# Side-chain swaps in a nanobody against an S-type pyocin domain-containing protein

The target was an S-type pyocin domain-containing protein from Gammaproteobacteria.

Target sequence: MTLSGSRQIPGWSQCIFTLIVLMVKRHTRRFGELEDNKLMIERLEKILTNKLTATDIDKRFYTHEIRELERYRMLGIPDDVNDKSVWNDAHTATLEDFKINEKTQPLYTSEAEDAYIKAELKNSLGSK

Starting nanobody, numbered sequentially rather than by an antibody scheme: QVQLVESGGGLVQAGGSLRLSCAASRRLDDFFSVAWFRQAPGKEREFVAKILISPDVATYGDSVKGRFTISRDKGKNTVYLQMDSLKPEDTAVYYCAASQSRYARYESDDFNYWGQGTQVTVSS

All structures and outcomes here came from computed predictions, not from laboratory measurements.

1. With the binder's Phe32 to Leu and Arg102 to Val, predicted binding came out far weaker than for the starting design. Phe32, in CDR1, had rested against target Tyr116. Arg102, in CDR3, had formed salt bridges with target Asp36, Glu102 and Glu113, touched Tyr108 and hydrogen-bonded through its backbone to Tyr116. The mutant could not be placed reliably. Removing a positive charge from acidic surroundings was a plausible cause, but the effects of the swaps could not be separated.

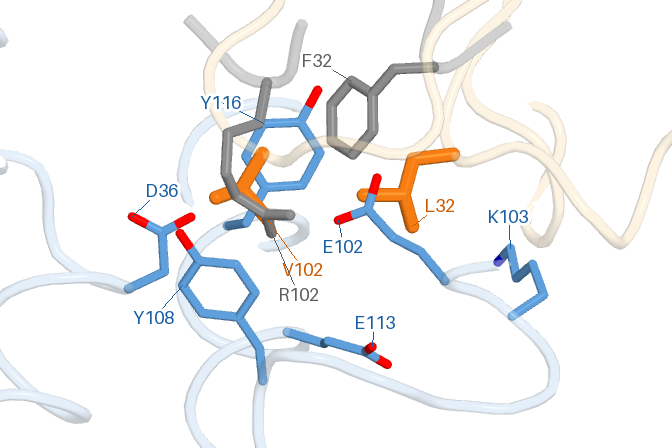
Arg102 to Val and Phe32 to Leu, with old side chains gray, new ones orange and target residues blue, including Asp36, Glu102, Glu113 and Tyr116. These views use one predicted model apiece and draw its polar contacts as dashes; a bond that most other predictions lack is treated as absent in the text.

2. Once the binder acquired Pro55 to Ala, the complex was predicted to be more stable, and this mutant became the best design so far. Both residues lay against target Ile117, so the contacts did not explain the gain. Relief from proline's backbone constraint may have let CDR2 settle more comfortably.

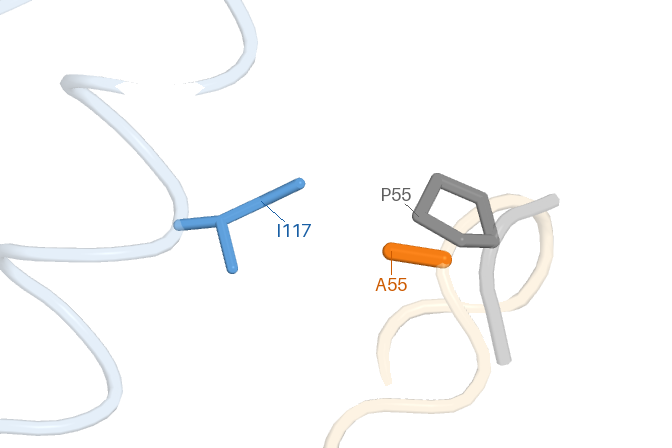
Pro55 to Ala, beside target Ile117.

3. With Ala58 to Pro, the modelled grip on the target was about the same, and alanine was kept. This CDR2 residue's backbone hydrogen bond to target Ser124 gave way to a glancing contact, suggesting that the bond contributed little.

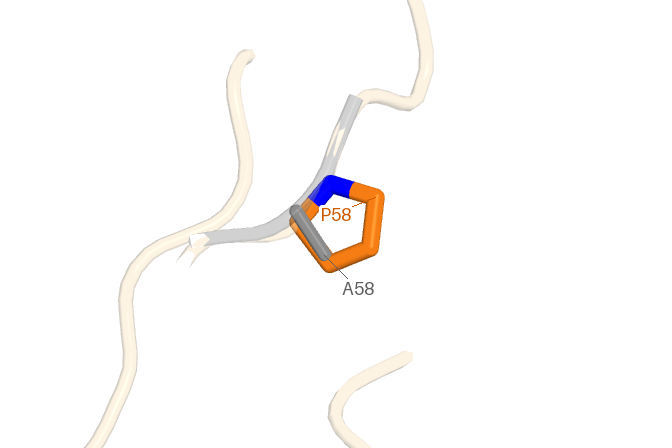
Ala58 to Pro, with no target residue near enough to be drawn.

4. The binder bearing Arg105 to His was predicted to engage the target about as tightly as the best design so far, and was not adopted. The CDR3 arginine had touched target Leu34 and formed a salt bridge with Glu120. Histidine instead hydrogen-bonded to Glu120 and leaned on target Tyr116, while contacts appeared elsewhere, including with target Leu121 and Leu125. The salt bridge therefore seemed replaceable.

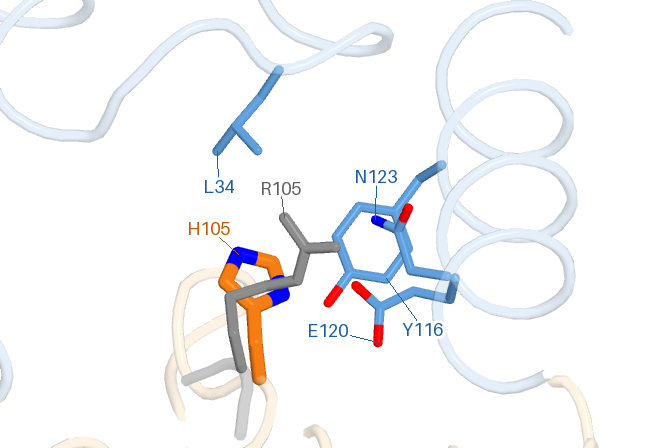
Arg105 to His, with target Leu34, Tyr116, Glu120 and Asn123.

5. With Arg105 to Phe and Asn112 to Thr, computed binding came out stronger, and both swaps were carried forward. Phe105 gave up the salt bridge and lay against target Leu34, Tyr116 and Glu120. Asn112 had touched target Asn88, whereas threonine found no lasting partner. Framework Asp62 also gained a hydrogen bond to target Ser127. A nonpolar residue may have suited the leucine and tyrosine surface, though neither swap was tested alone.

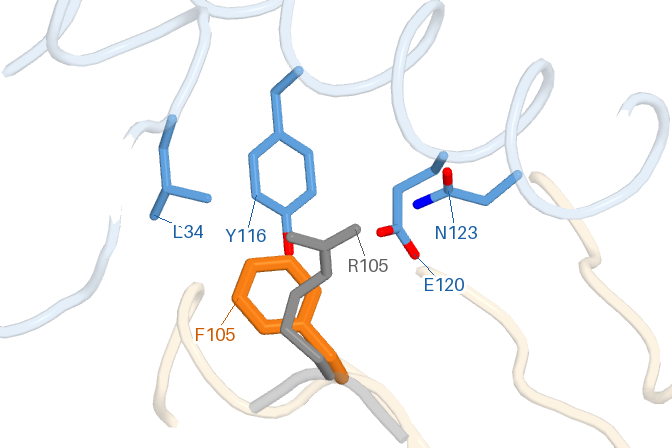
Arg105 to Phe, with target Leu34, Tyr116, Glu120 and Asn123.

6. After the binder acquired Tyr103 to Val and Ala104 to Pro, the modelled complex was far less stable, and both swaps were dropped. Tyr103, in CDR3, had nestled against target Phe31, Leu34 and Trp87 and hydrogen-bonded to Asn37 and Tyr108. Valine made only a backbone hydrogen bond to target Tyr116. Pro104 reached target Trp87, where alanine had made no persistent contact, and the binder shifted position. Either the lost ring or the stiffened loop could have been responsible.

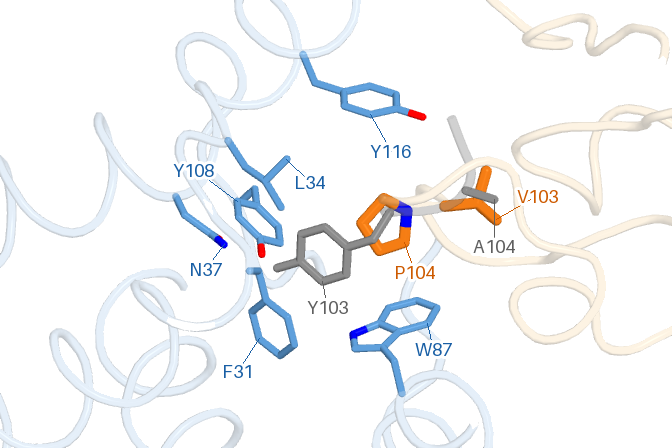
Tyr103 to Val and Ala104 to Pro, with target Phe31, Leu34, Asn37, Trp87 and Tyr116.

7. With Tyr103 to Ile alone, the binder was predicted to grip far worse, and tyrosine stayed. No dependable binding arrangement emerged. Isoleucine is hydrophobic but has neither a flat ring nor a hydroxyl, so nonpolar character alone appeared insufficient here.

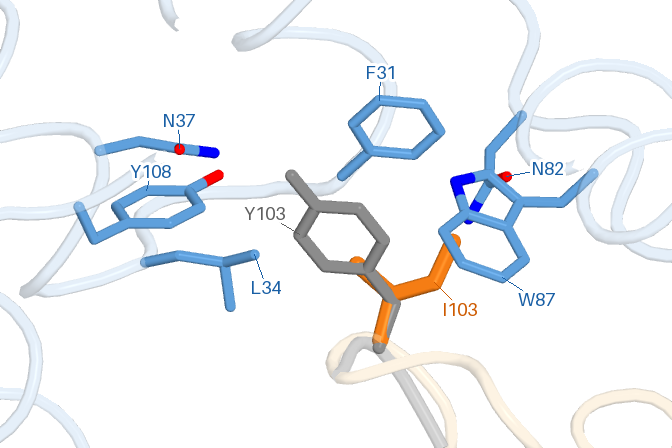
Tyr103 to Ile, with target Phe31, Leu34, Asn37 and Trp87.

8. The binder bearing Tyr103 to Lys and Asp109 to Glu was expected to engage far less tightly than the best design so far, and was set aside. Asp109, also in CDR3, had formed a salt bridge with target Lys84. Glutamate preserved that charge while lysine removed the aromatic ring, making position 103 the likelier culprit. The mutant's placement was too uncertain to tell.

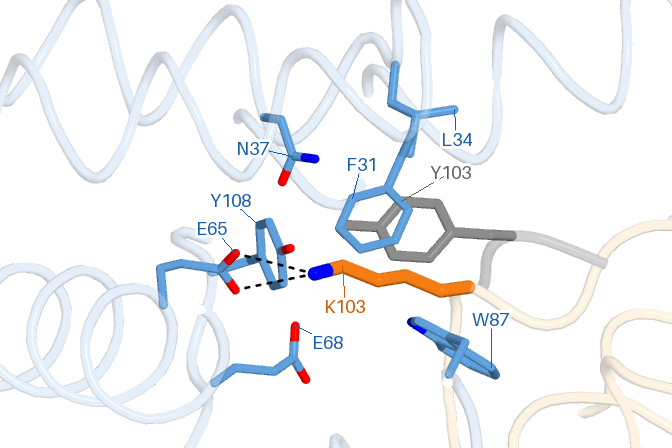
Tyr103 to Lys, with target Phe31, Leu34, Asn37 and Trp87.

9. With Phe105 to Leu, predicted binding came out stronger, and leucine was carried forward. It only grazed target Tyr116 and Glu120 and no longer reached Leu34. Binder Thr59 regained a hydrogen bond to target Glu120, while binder Asp62 parted from target Ser127. Local packing did not explain the improvement, although the smaller side chain may have allowed a better fit around Glu120.

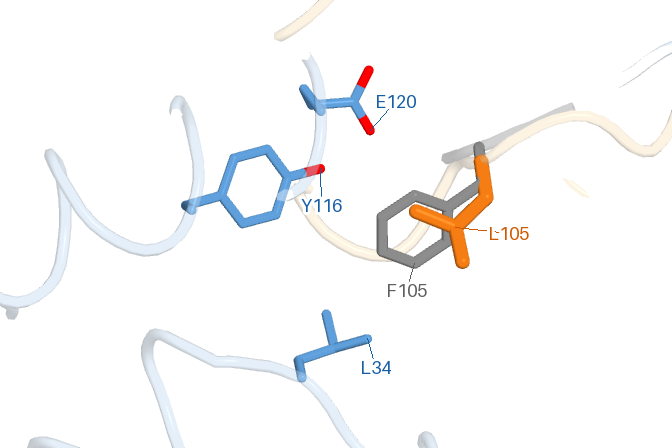
Phe105 to Leu, with target Leu34, Tyr116 and Glu120.

10. Once the binder acquired Asp109 to Met, the computed complex was far less stable, and aspartate was retained. Methionine still lay against target Lys84 but could not pair with its charge. Binder Glu107 formed a salt bridge to that lysine instead, without rescuing the outcome, which suggested that the position of the negative charge mattered.

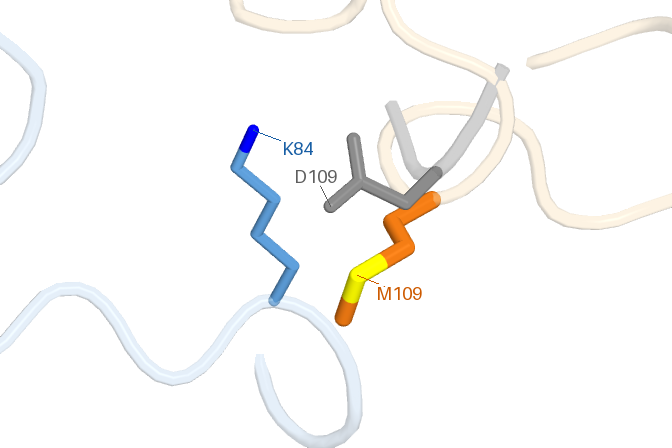
Asp109 to Met, beside target Lys84.

11. With Phe32 to Ile and Ser101 to Lys, the predicted grip was far worse, and neither swap was kept. Phe32 had contacted target Tyr116, and Ser101 in CDR3 had sat against target Trp87. The mutant had no convincing placement. Lost aromatic contact, crowding by the long lysine, or both could have accounted for this.

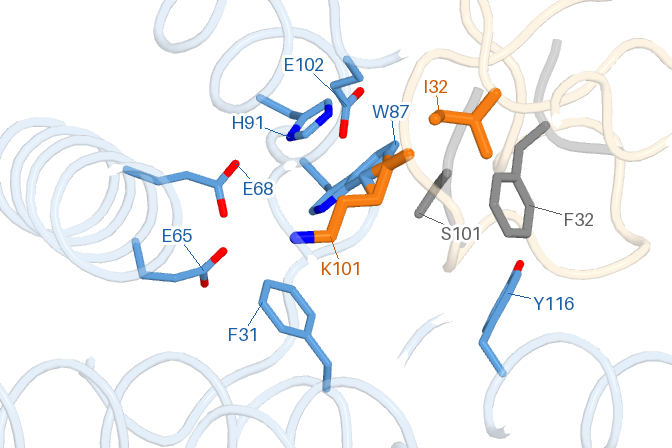
Ser101 to Lys and Phe32 to Ile, with target residues including Trp87 and Tyr116.

12. The binder bearing Tyr103 to Arg was modelled as engaging far less tightly than the best design so far, and was discarded. Arginine kept contact with target Trp87 and hydrogen-bonded to Tyr108, but lost Phe31, Leu34 and Asn37. Binder Gln100 also lost its hydrogen bond to target Asn88. A flexible, charged side chain seemed a poor match for this largely nonpolar patch.

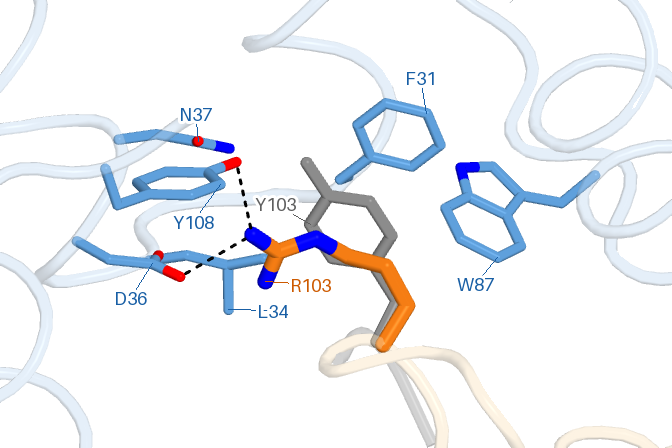
Tyr103 to Arg, with target Phe31, Leu34, Asn37, Trp87 and Tyr108.

13. With Tyr103 to Phe, predicted binding came out far weaker, and tyrosine again stayed. The ring still met target Phe31, Leu34 and Trp87, but the hydrogen bond to Asn37 vanished, and binder Asp109 fitted less closely against target Lys84. Because the swap removed only the hydroxyl, it gave the clearest sign that this group mattered alongside the ring.

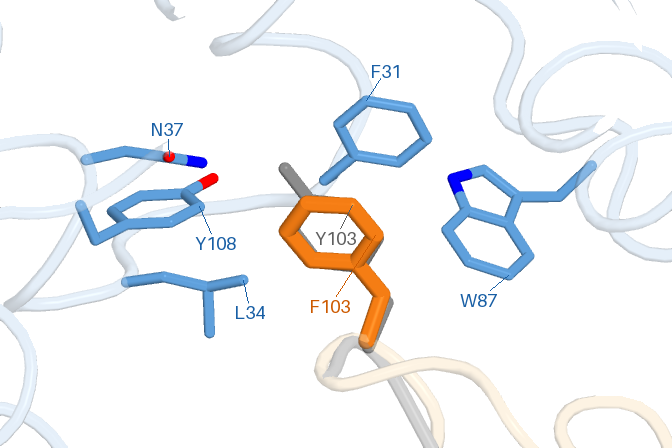
Tyr103 to Phe, with target Phe31, Leu34, Asn37 and Trp87.

14. After the binder acquired Asp29 to Gln, the complex was predicted to be about as stable as before, and the swap was not retained. The CDR1 aspartate had only brushed target Lys103. Glutamine made a backbone hydrogen bond to it, with no evident benefit.

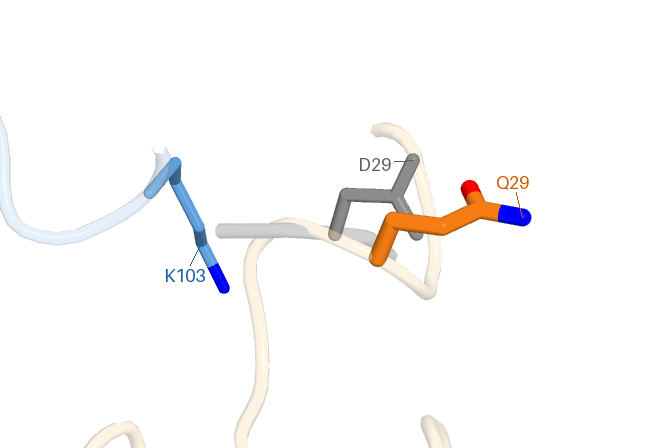
Asp29 to Gln, beside target Lys103.

15. With Asp29 to Glu, the computed grip was about the same, and aspartate remained. The longer acid likewise only skimmed target Lys103, consistent with a position at the margin of the interface.

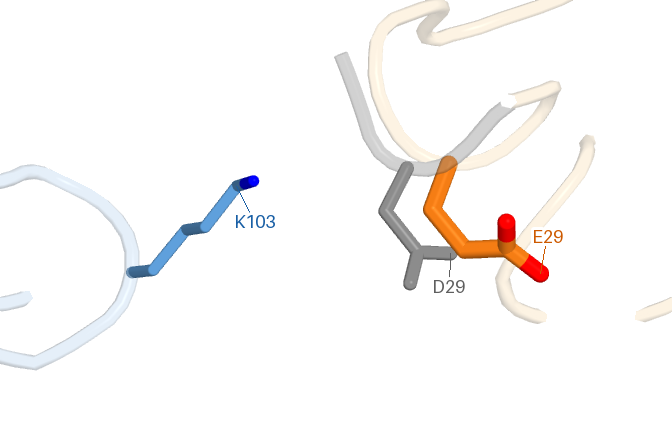
Asp29 to Glu, beside target Lys103.

16. The binder bearing Ser101 to Gly was predicted to engage far less tightly than the best design so far, and serine was kept. The swap removed the small side chain that had rested on target Trp87, and the binder could no longer be positioned with confidence. That lost contact, or glycine's loosening of the loop carrying Arg102 and Tyr103, may have been the cause.

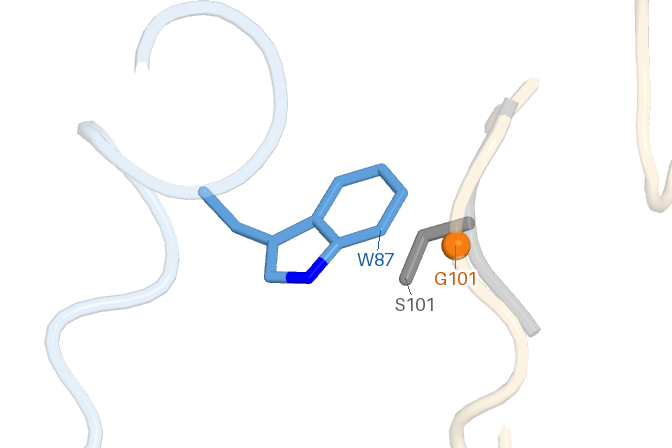
Ser101 to Gly, beside target Trp87.

17. With Tyr103 to Trp, modelled binding came out far weaker, and the swap was rejected. The larger ring touched target Phe31 and Trp87 and reached Lys84, but lost Leu34 and the hydrogen bond to Asn37. Extra aromatic surface apparently could not replace tyrosine's shape and hydroxyl.

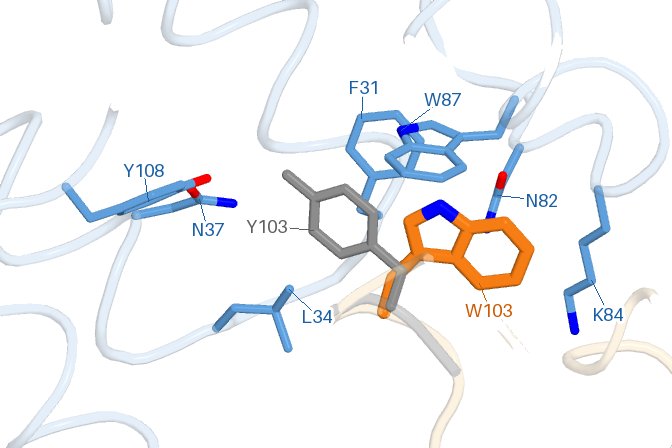
Tyr103 to Trp, with target Phe31, Leu34, Asn37, Lys84 and Trp87.

18. Once the binder acquired Asp29 to Trp and Arg102 to Ile, the predicted complex was far less stable, and both swaps were dropped. Arg102 had paired with target Asp36 and Glu113 and lain against Tyr108 and Tyr116, whereas the mutant had no reliable placement. Since position 29 had tolerated other swaps, losing arginine was the likelier cause, although the bulky tryptophan was never tested alone.

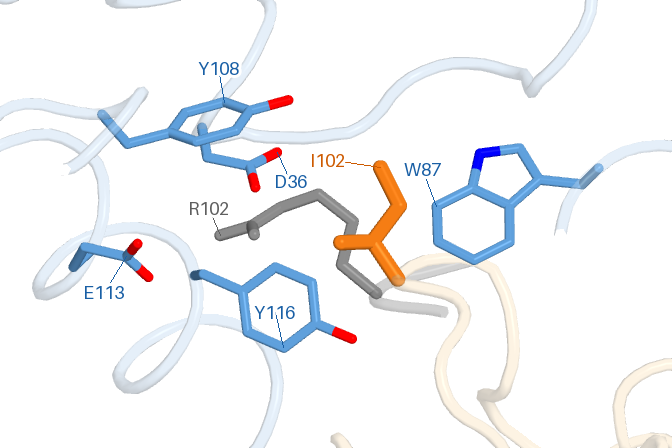
Arg102 to Ile, laid onto the earlier design's pose, with target Asp36, Tyr108, Glu113 and Tyr116.

The best design overall was mutant 9, which differed from the start by Pro55 to Ala, Arg105 to Leu and Asn112 to Thr. It was predicted to bind far better than the starting nanobody, and its interface was modelled with confidence.

Final sequence: QVQLVESGGGLVQAGGSLRLSCAASRRLDDFFSVAWFRQAPGKEREFVAKILISADVATYGDSVKGRFTISRDKGKNTVYLQMDSLKPEDTAVYYCAASQSRYALYESDDFTYWGQGTQVTVSS

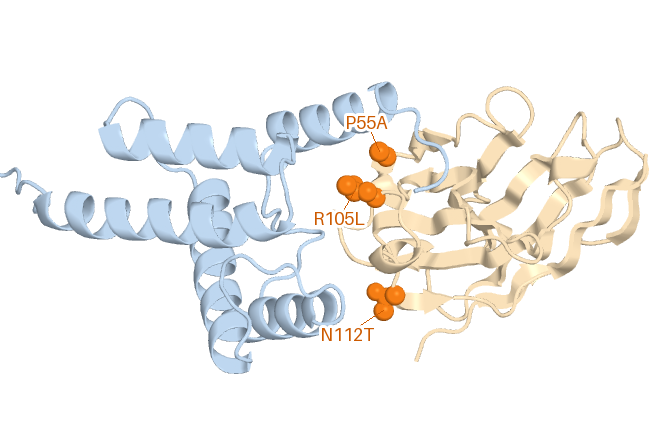
The whole final complex, with the target pale blue, the binder pale orange and side chains that differ from the start as orange spheres.

The predictions favored a binder anchored through CDR3. Position 103 called for tyrosine, with its ring against target Phe31, Leu34 and Trp87 and a hydrogen bond to Asn37. Position 101 favored serine against target Trp87, and position 109 an acid facing target Lys84. Binder Arg102, beside target Asp36 and Glu113, and binder Phe32, on target Tyr116, also seemed worth keeping, although they were changed only in paired swaps.

Around that core, the predictions favored alanine at binder position 55 and a modest nonpolar side chain, leucine, at 105, and were indifferent to the single swaps at 29 and 58. They argued against every replacement tried for Tyr103, even aromatic ones, as well as glycine at 101, removal of the charge at 109 and, less certainly, branched hydrophobic residues at 102.